# Mutating a nanobody against a mycobacterial nuclear transport factor 2 family protein

The surface covered by the binder was largely helical, mixing hydrophobic side chains with polar and charged ones. It belonged to a nuclear transport factor 2 family protein from an unclassified Mycobacterium, and the binder was a nanobody (VHH). None of the designs was made or assayed, and all structures and binding effects are computed predictions.

Target sequence: MSTSVAVSDGGDAQQSENLNLILAFFAALSDGRYDDAQALLRPQASWWVLHKRGYVDPAIWFSGLANLFPEGLQFKVVGTTVEGPRIALRAEASGKTVTGREFDNAYHFLFEIDAGRICAAWEYGDTLHADRILRG

Starting nanobody: QVQLVESGGGLVQAGGSLRLSCAASGSIGIILFMGWYRQAPGKQRDFLAVIAIGGNTNYADSVKGRFTISRDNAKNTAYLQMNSLKVEDTAVYYCAALIWRLGIDLYWGQGTQVTVSS

Backbone model:
């Protein structure tokens, strides 16, 4: 292999830093530190959600999440796949809503990271399950 | 689906009062915030007031002391009491609600006209 492959070994370090960023993001959500989680996004990050088949404003989304799960939405990361600046992530979530209802769900996220910040996310969740929990 | 319906708009003399209501209906989940915005012709939509599910409120500086937001969680309704109205308060007033149902989404009403005459 060329010496450029040896020089590009910094790509493994960058992928590790990107993964640590995403794990810190979910740790912040799990702890109810929603401002800390939002701070890991760049200011114009895009956030796509399945239930809308479209984009949401992350600031509005985090504000709503903070009110819905004031003590945090606990995430268990069950698997990741890392390819360059992209991280595909399987997660299971649980928490108690502000009204005292037990919530759980399963998610798949694709993240794109640039310059140490989340620049894009695509969120897939079980919307029927979530709706049934909410309706009782 | 969720629908927000405003009522209570109309014509009022300067110095007068109006009470706006916004009722949410349909397959409502948890209403995290309810709030009020307004838009005068040719202007951007301006934030006025918001009330969280726990009762905490926040107001734009331009309406503090004159407007009061409240909510009745049992009726899924928010109210905006507007006192000491000025001609510059003339606008279409919009209700907004941040609701968790399938996910967290922002919903808007169709608006109600408020006209303040001198």
């Amino acid at each position: 292999m060329s010496t450029s492959v040896a020089v590009s070994d910094g790509g493994d370090a960058q992928q590790s830093e990107n993964l640590n960023l995403i794990l810190a993001f979910f740790a912040a959500l799990s702890d109810g530190r929603y401002d800390d989680a939002q701070a890991l996004l760049r200011p114009q990050a895009s956030w796509w959600v399945l239930h809308k088949r479209g984009y949401v404003d992350p600031a509005i989304w985090f504000s709503g999440l903070a009110n819905l799960f004031p003590e945090g939405l606990q995430f268990k990361v069950v698997g990741t796949t890392v390819e360059g600046p992209r991280i595909a992530l399987r997660a299971e979530a649980s928490g108690k809503t502000v009204t005292g209802r037990e919530f759980d769900n399963a998610y798949h996220f694709l993240f794109e990271i640039d310059a140490g910040r989340i620049c894009a996310a695509w969120e897939y969740g079980d919307t029927l399950h979530a709706d049934r929990i909410l309706r009782g | 689906q969720v629908q927000l319906v405003e009522s209570g708009g109309g014509l009022v003399q300067a110095g007068g009062s109006l009470r706006l209501s916004c009722a949410a209906s349909g397959s409502i989940g948890i209403i995290l915030f309810m709030g009020w915005y307004r838009q005068a012709p040719g202007k951007q939509r301006d934030f006025l007031a918001v009330i969280a599910i726990g009762g905490n409120t926040n107001y734009a500086d331009s309406v503090k002391g004159r407007f009061t937001i409240s909510r009745d969680n049992a009726k899924n309704t928010a109210y905006l009491q507007m006192n000491s109205l000025k001609v510059e308060d003339t606008a279409v007033y919009y209700c907004a609600a941040l609701i968790w149902r399938l996910g967290i989404d922002l919903y808007w009403g169709q608006g109600t006209q408020v006209t303040v005459s001198s």

Residues are numbered sequentially along each chain, not by an antibody scheme. Each round mutated the best design so far, called the template, and was compared with it.

## Round 1: Gly29Met

Gly29Met in CDR1 probably impaired binding. The glycine had only grazed target Leu134, and the methionine variant could not be placed reliably on the target. A long side chain may not fit there, and the mutation was dropped.

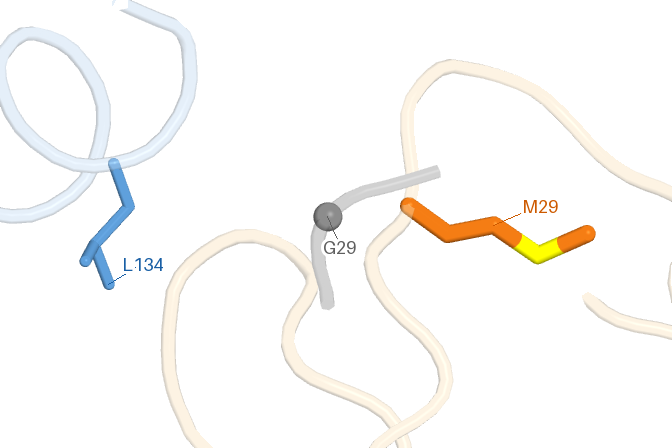
Gly29Met beside target Leu134, with the old side chain in gray, the new one in orange and target residues in blue. In every panel, a dashed line is a polar contact in that particular model; the discussion ignores those that don't recur across predictions.

## Round 2: Gly103Asn and Asp105Asn

Gly103Asn and Asp105Asn in CDR3 rendered the modelled binder less sticky toward the target. Gly103 had brushed target His51, while Asp105 had hydrogen-bonded to His51 and formed a salt bridge with target Lys52. The variant's pose was uncertain. Neutralizing the aspartate or stiffening the loop at the glycine could each explain the loss, and neither mutation was kept.

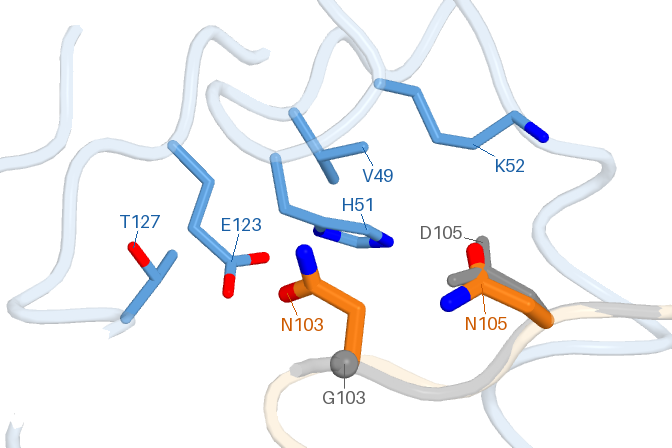
Gly103Asn and Asp105Asn, laid onto the earlier design's pose, near target His51, Lys52 and Thr127.

## Round 3: Ile30Arg and Phe33His

In the computational screen, Ile30Arg with Phe33His in CDR1 was predicted to weaken binding. Ile30 had rested against target Leu68, Thr97 and Leu134, and Phe33 against Ser63 and Asn67. No dependable pose emerged, and the template stayed. A charged arginine would plausibly suit those leucines poorly, although its effect was not isolated.

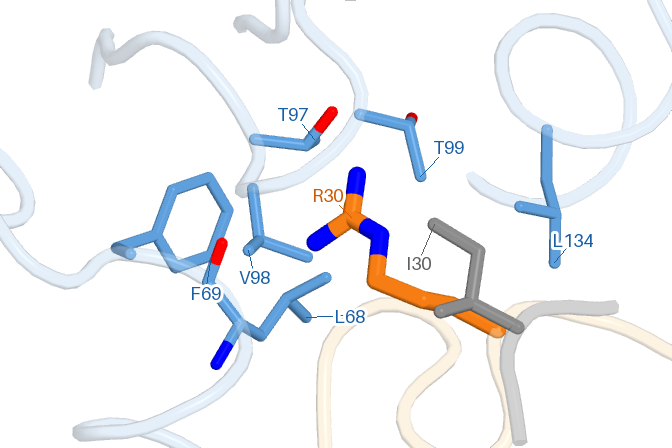
Ile30Arg, laid onto the earlier design's pose, near target Leu68, Thr97 and Leu134.

## Round 4: Ser27Trp and Asp105His

Ser27Trp in CDR1 and Asp105His in CDR3 produced looser predicted binding than the template, and were discarded. The variant lacked a trustworthy pose. Ser27 had hydrogen-bonded to target Arg135, and Asp105 had paired with target Lys52. As in round 2, losing the negative charge was a possible cause, but so was the bulk of the tryptophan.

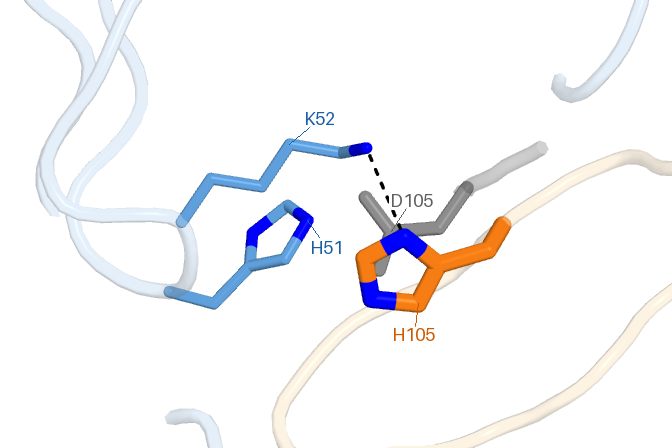
Asp105His beside target His51 and Lys52.

## Round 5: Phe33Lys

Once Phe33Lys was made in CDR1, the binder was expected to grip the target more tightly, and this variant became the template. The phenylalanine had simply lain against target Ser63 and Asn67. Lysine kept the Asn67 contact and hydrogen-bonded to Ser63, suggesting that this polar patch preferred a flexible donor to an aromatic ring.

The interface also shifted elsewhere. Binder Trp100 gained target Ala130 and Asp131 but left Phe103, and Ile30 left target Leu68. Binder Leu106 replaced Leu98 against target Ile60.

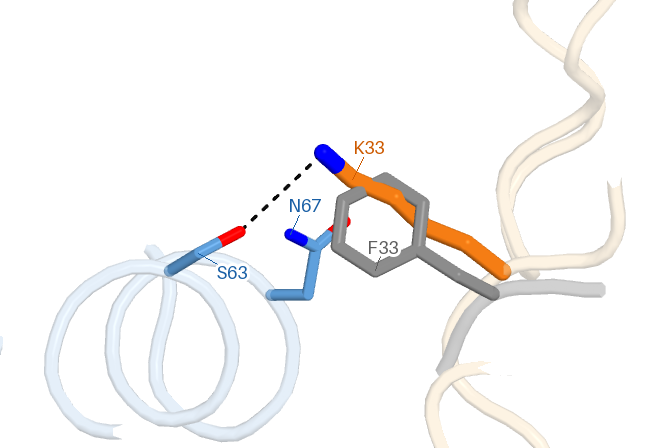
Phe33Lys beside target Ser63 and Asn67.

## Round 6: Ser27Gly

Ser27Gly probably made no appreciable difference to binding, and was not adopted. In this template the serine only skimmed target Arg135, and glycine made no lasting contact, so there was apparently little to lose. The salt bridge from binder Arg101 to target Asp131 and the hydrogen bond from Asp105 to target His51 also disappeared, without evident cost.

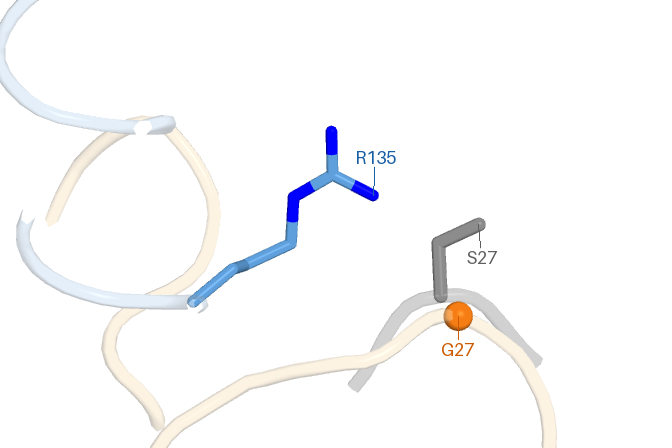
Ser27Gly beside target Arg135.

## Round 7: Leu98Val

Leu98Val in CDR3 rendered the binder stickier in the model, and was carried forward. The leucine had lain against target Ser63 and Gly64, whereas valine met Ile60, which binder Ile104 now also reached. The shorter, branched side chain may have let the loop settle against this hydrophobic residue. The gain came despite loss of the salt bridge between Arg101 and target Asp131.

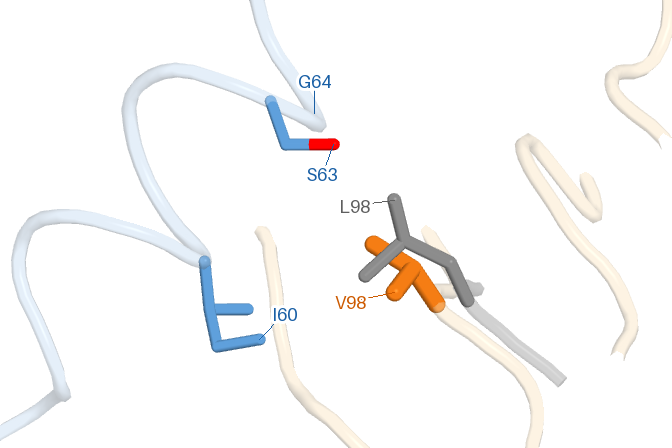
Leu98Val beside target Ile60, Ser63 and Gly64.

## Round 8: Gly29Ser

Gly29Ser was predicted to leave binding essentially unchanged, so the template stayed. Where glycine had made no persistent contact, serine hydrogen-bonded to target Asp131 and touched Leu134. The backbone of binder Ile104 gained a hydrogen bond to target His51, and Arg101 no longer lay near the like charge of target Arg135. However, binder Ile30 lost Leu134, which may have offset these gains.

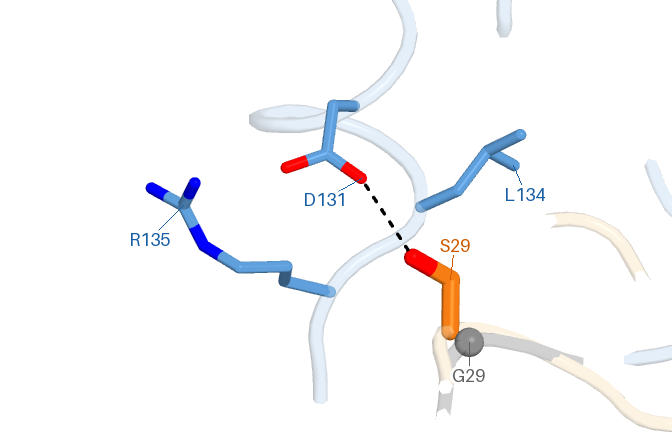
Gly29Ser beside target Asp131, Leu134 and Arg135.

## Round 9: Ile53Leu

Compared with the template, Ile53Leu in CDR2 produced looser computed binding, and was rejected. Both isomers sat against Val98 in a loop of the target, so the contacts did not explain the difference.

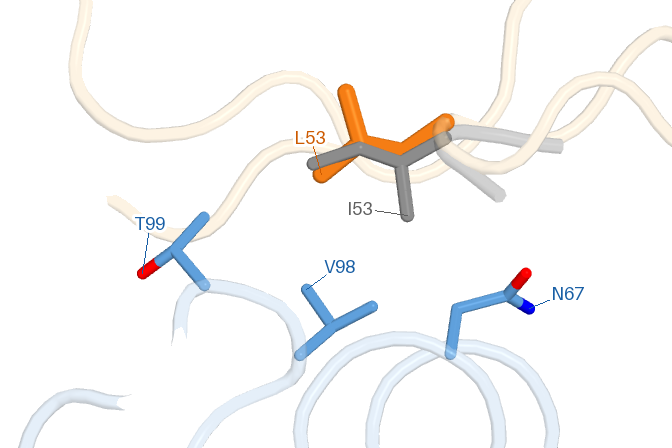
Ile53Leu beside target Asn67, Val98 and Thr99.

## Round 10: Leu102Gly and Ile104Phe

With Leu102Gly and Ile104Phe in CDR3, the binder was expected to grip far more loosely. Leu102 had leaned on target Asp131, and Ile104 had covered Ile60, Gly64 and Leu65. The variant could not be positioned with confidence and was set aside. A rigid ring may have fitted that helix face badly, but this round could not separate the mutations.

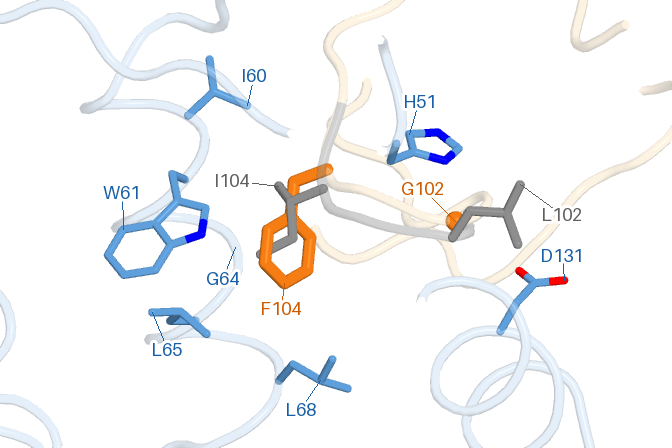
Leu102Gly and Ile104Phe near target Ile60, Gly64, Leu65 and Asp131.

## Round 11: Leu32Gly

Leu32Gly in CDR1 probably impaired binding severely, and was not retained. Leucine had spanned target Gly64, Asn67 and Leu68, and without it no credible pose was found. Glycine presumably left this helical surface uncovered and may also have loosened the loop.

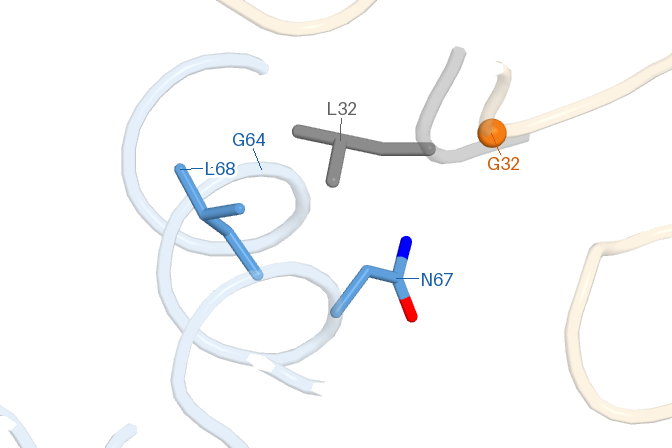
Leu32Gly beside target Gly64, Asn67 and Leu68.

## Round 12: Gly29Ser and Leu102Gly

Gly29Ser with Leu102Gly rendered the modelled binder far stickier, and the pair entered the template. Leu102 had merely pressed against target Asp131. Now the Gly102 backbone, Ser29 and Trp100 all hydrogen-bonded to that aspartate. As in round 8, the Ile104 backbone bonded to target His51, and Arg101 was clear of target Arg135. Binder Ile53 took over target Asn67 from Leu32 and Lys33.

Gly29Ser alone had been neutral on the same template, so the gain appeared to need Leu102Gly, either by itself or in cooperation with the serine. Removing the leucine plausibly let hydrogen-bond donors gather around the carboxylate. This also shifted suspicion for round 10 toward Ile104Phe.

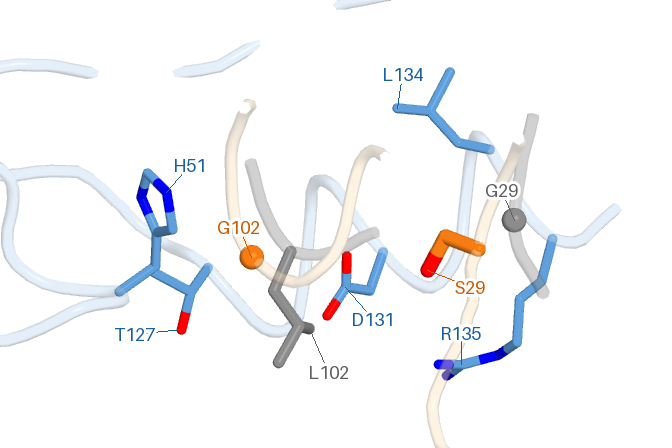
Gly29Ser and Leu102Gly near target His51, Asp131 and Leu134.

## Round 13: Val98Leu

Val98Leu in the binder, reversing round 7, was predicted to weaken binding, and valine was retained. Leucine kept the contact with target Ile60 and added Ser63, but binder Ile53 lost target Asn67. Valine had now been favored in two backgrounds, perhaps because the longer leucine displaced neighboring contacts.

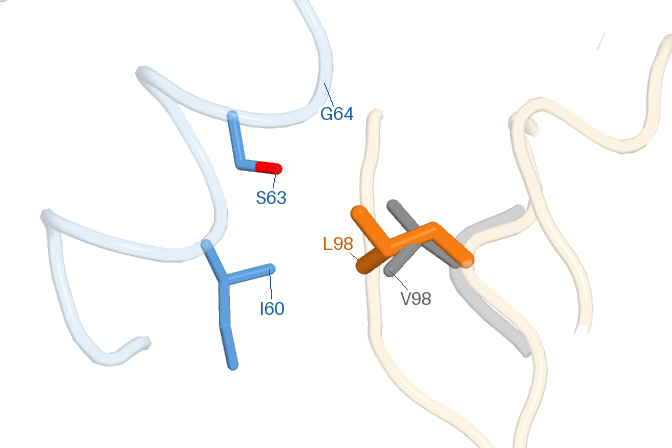
Val98Leu beside target Ile60, Ser63 and Gly64.

## Round 14: Arg101Ser

Arg101Ser in CDR3 produced roughly equivalent predicted binding, and the template was left as it was. Arginine and serine alike made only glancing contact with target His51 and Asp131, suggesting that the positive charge contributed little in this design.

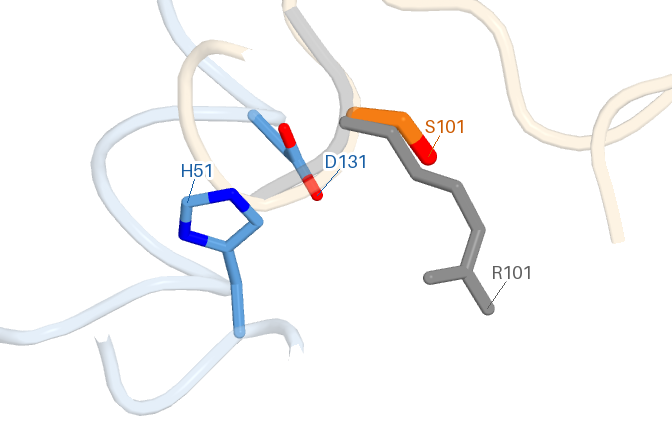
Arg101Ser beside target His51 and Asp131.

## Round 15: Trp100Tyr and Ile104Phe

Once Trp100Tyr and Ile104Phe were made in CDR3, the binder was expected to grip much more loosely, and both were rejected. Tyrosine retained target Ala130 and Leu134 but lost Leu68, Phe103 and the hydrogen bond to Asp131. Phe104 kept the backbone bond to target His51 and the contacts with Gly64 and Leu65, but exchanged Ile60 for Trp61 and Leu68. Binder Leu32 moved off target Gly64 and onto Asn67. Either the smaller ring at 100 or the bulkier one at 104 could have been responsible.

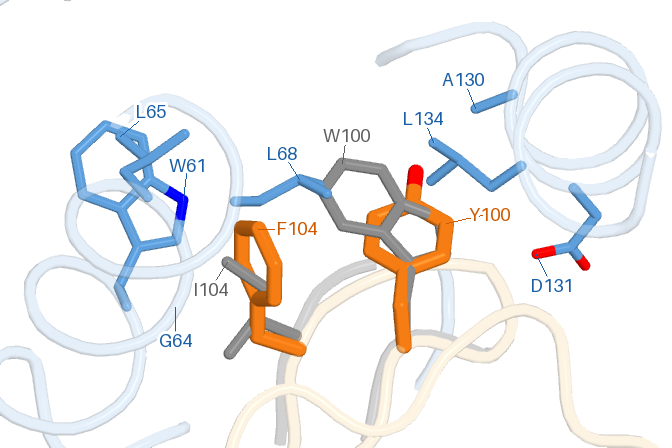
Trp100Tyr and Ile104Phe near target Trp61, Leu68, Ala130, Asp131 and Leu134.

## The final design

The best design came from round 12 and carried Gly29Ser, Phe33Lys, Leu98Val and Leu102Gly. Its interface was modelled with confidence, and its predicted binding was far stronger than that of the starting nanobody.

Final nanobody: QVQLVESGGGLVQAGGSLRLSCAASGSISIILKMGWYRQAPGKQRDFLAVIAIGGNTNYADSVKGRFTISRDNAKNTAYLQMNSLKVEDTAVYYCAAVIWRGGIDLYWGQGTQVTVSS

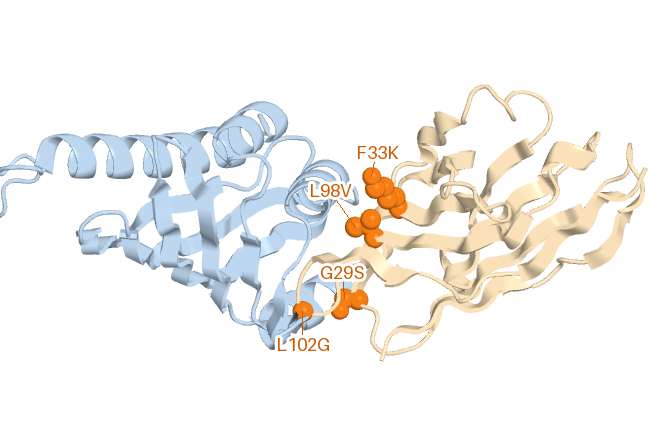
The final complex, with the target in pale blue, the binder in pale orange and the side chains that differ from the start as orange spheres.

## What the target wants from a binder

The predictions favored aliphatic side chains along the target helix from Ile60 to Leu68: leucine at binder position 32, valine at 98 and isoleucine at 104, with Leu106 alongside. Binder Trp100 bridged target Leu68, Phe103, Ala130 and Leu134, Ile30 covered Leu134, and Ile53 met the target loop at Val98 and Thr99.

At the polar sites, they favored lysine at binder position 33 for target Ser63, and serine at 29 together with glycine at 102 to surround target Asp131 with hydrogen bonds. Binder Asp105 complemented target Lys52 and appeared worth keeping, although it was never mutated alone. Positions 27 and 101 tolerated smaller residues.

The predictions argued against methionine at binder position 29, glycine at 32, and leucine at 53 or 98. Phenylalanine at 104 was also suspect, since both variants carrying it had much weaker predicted binding, though each included another mutation.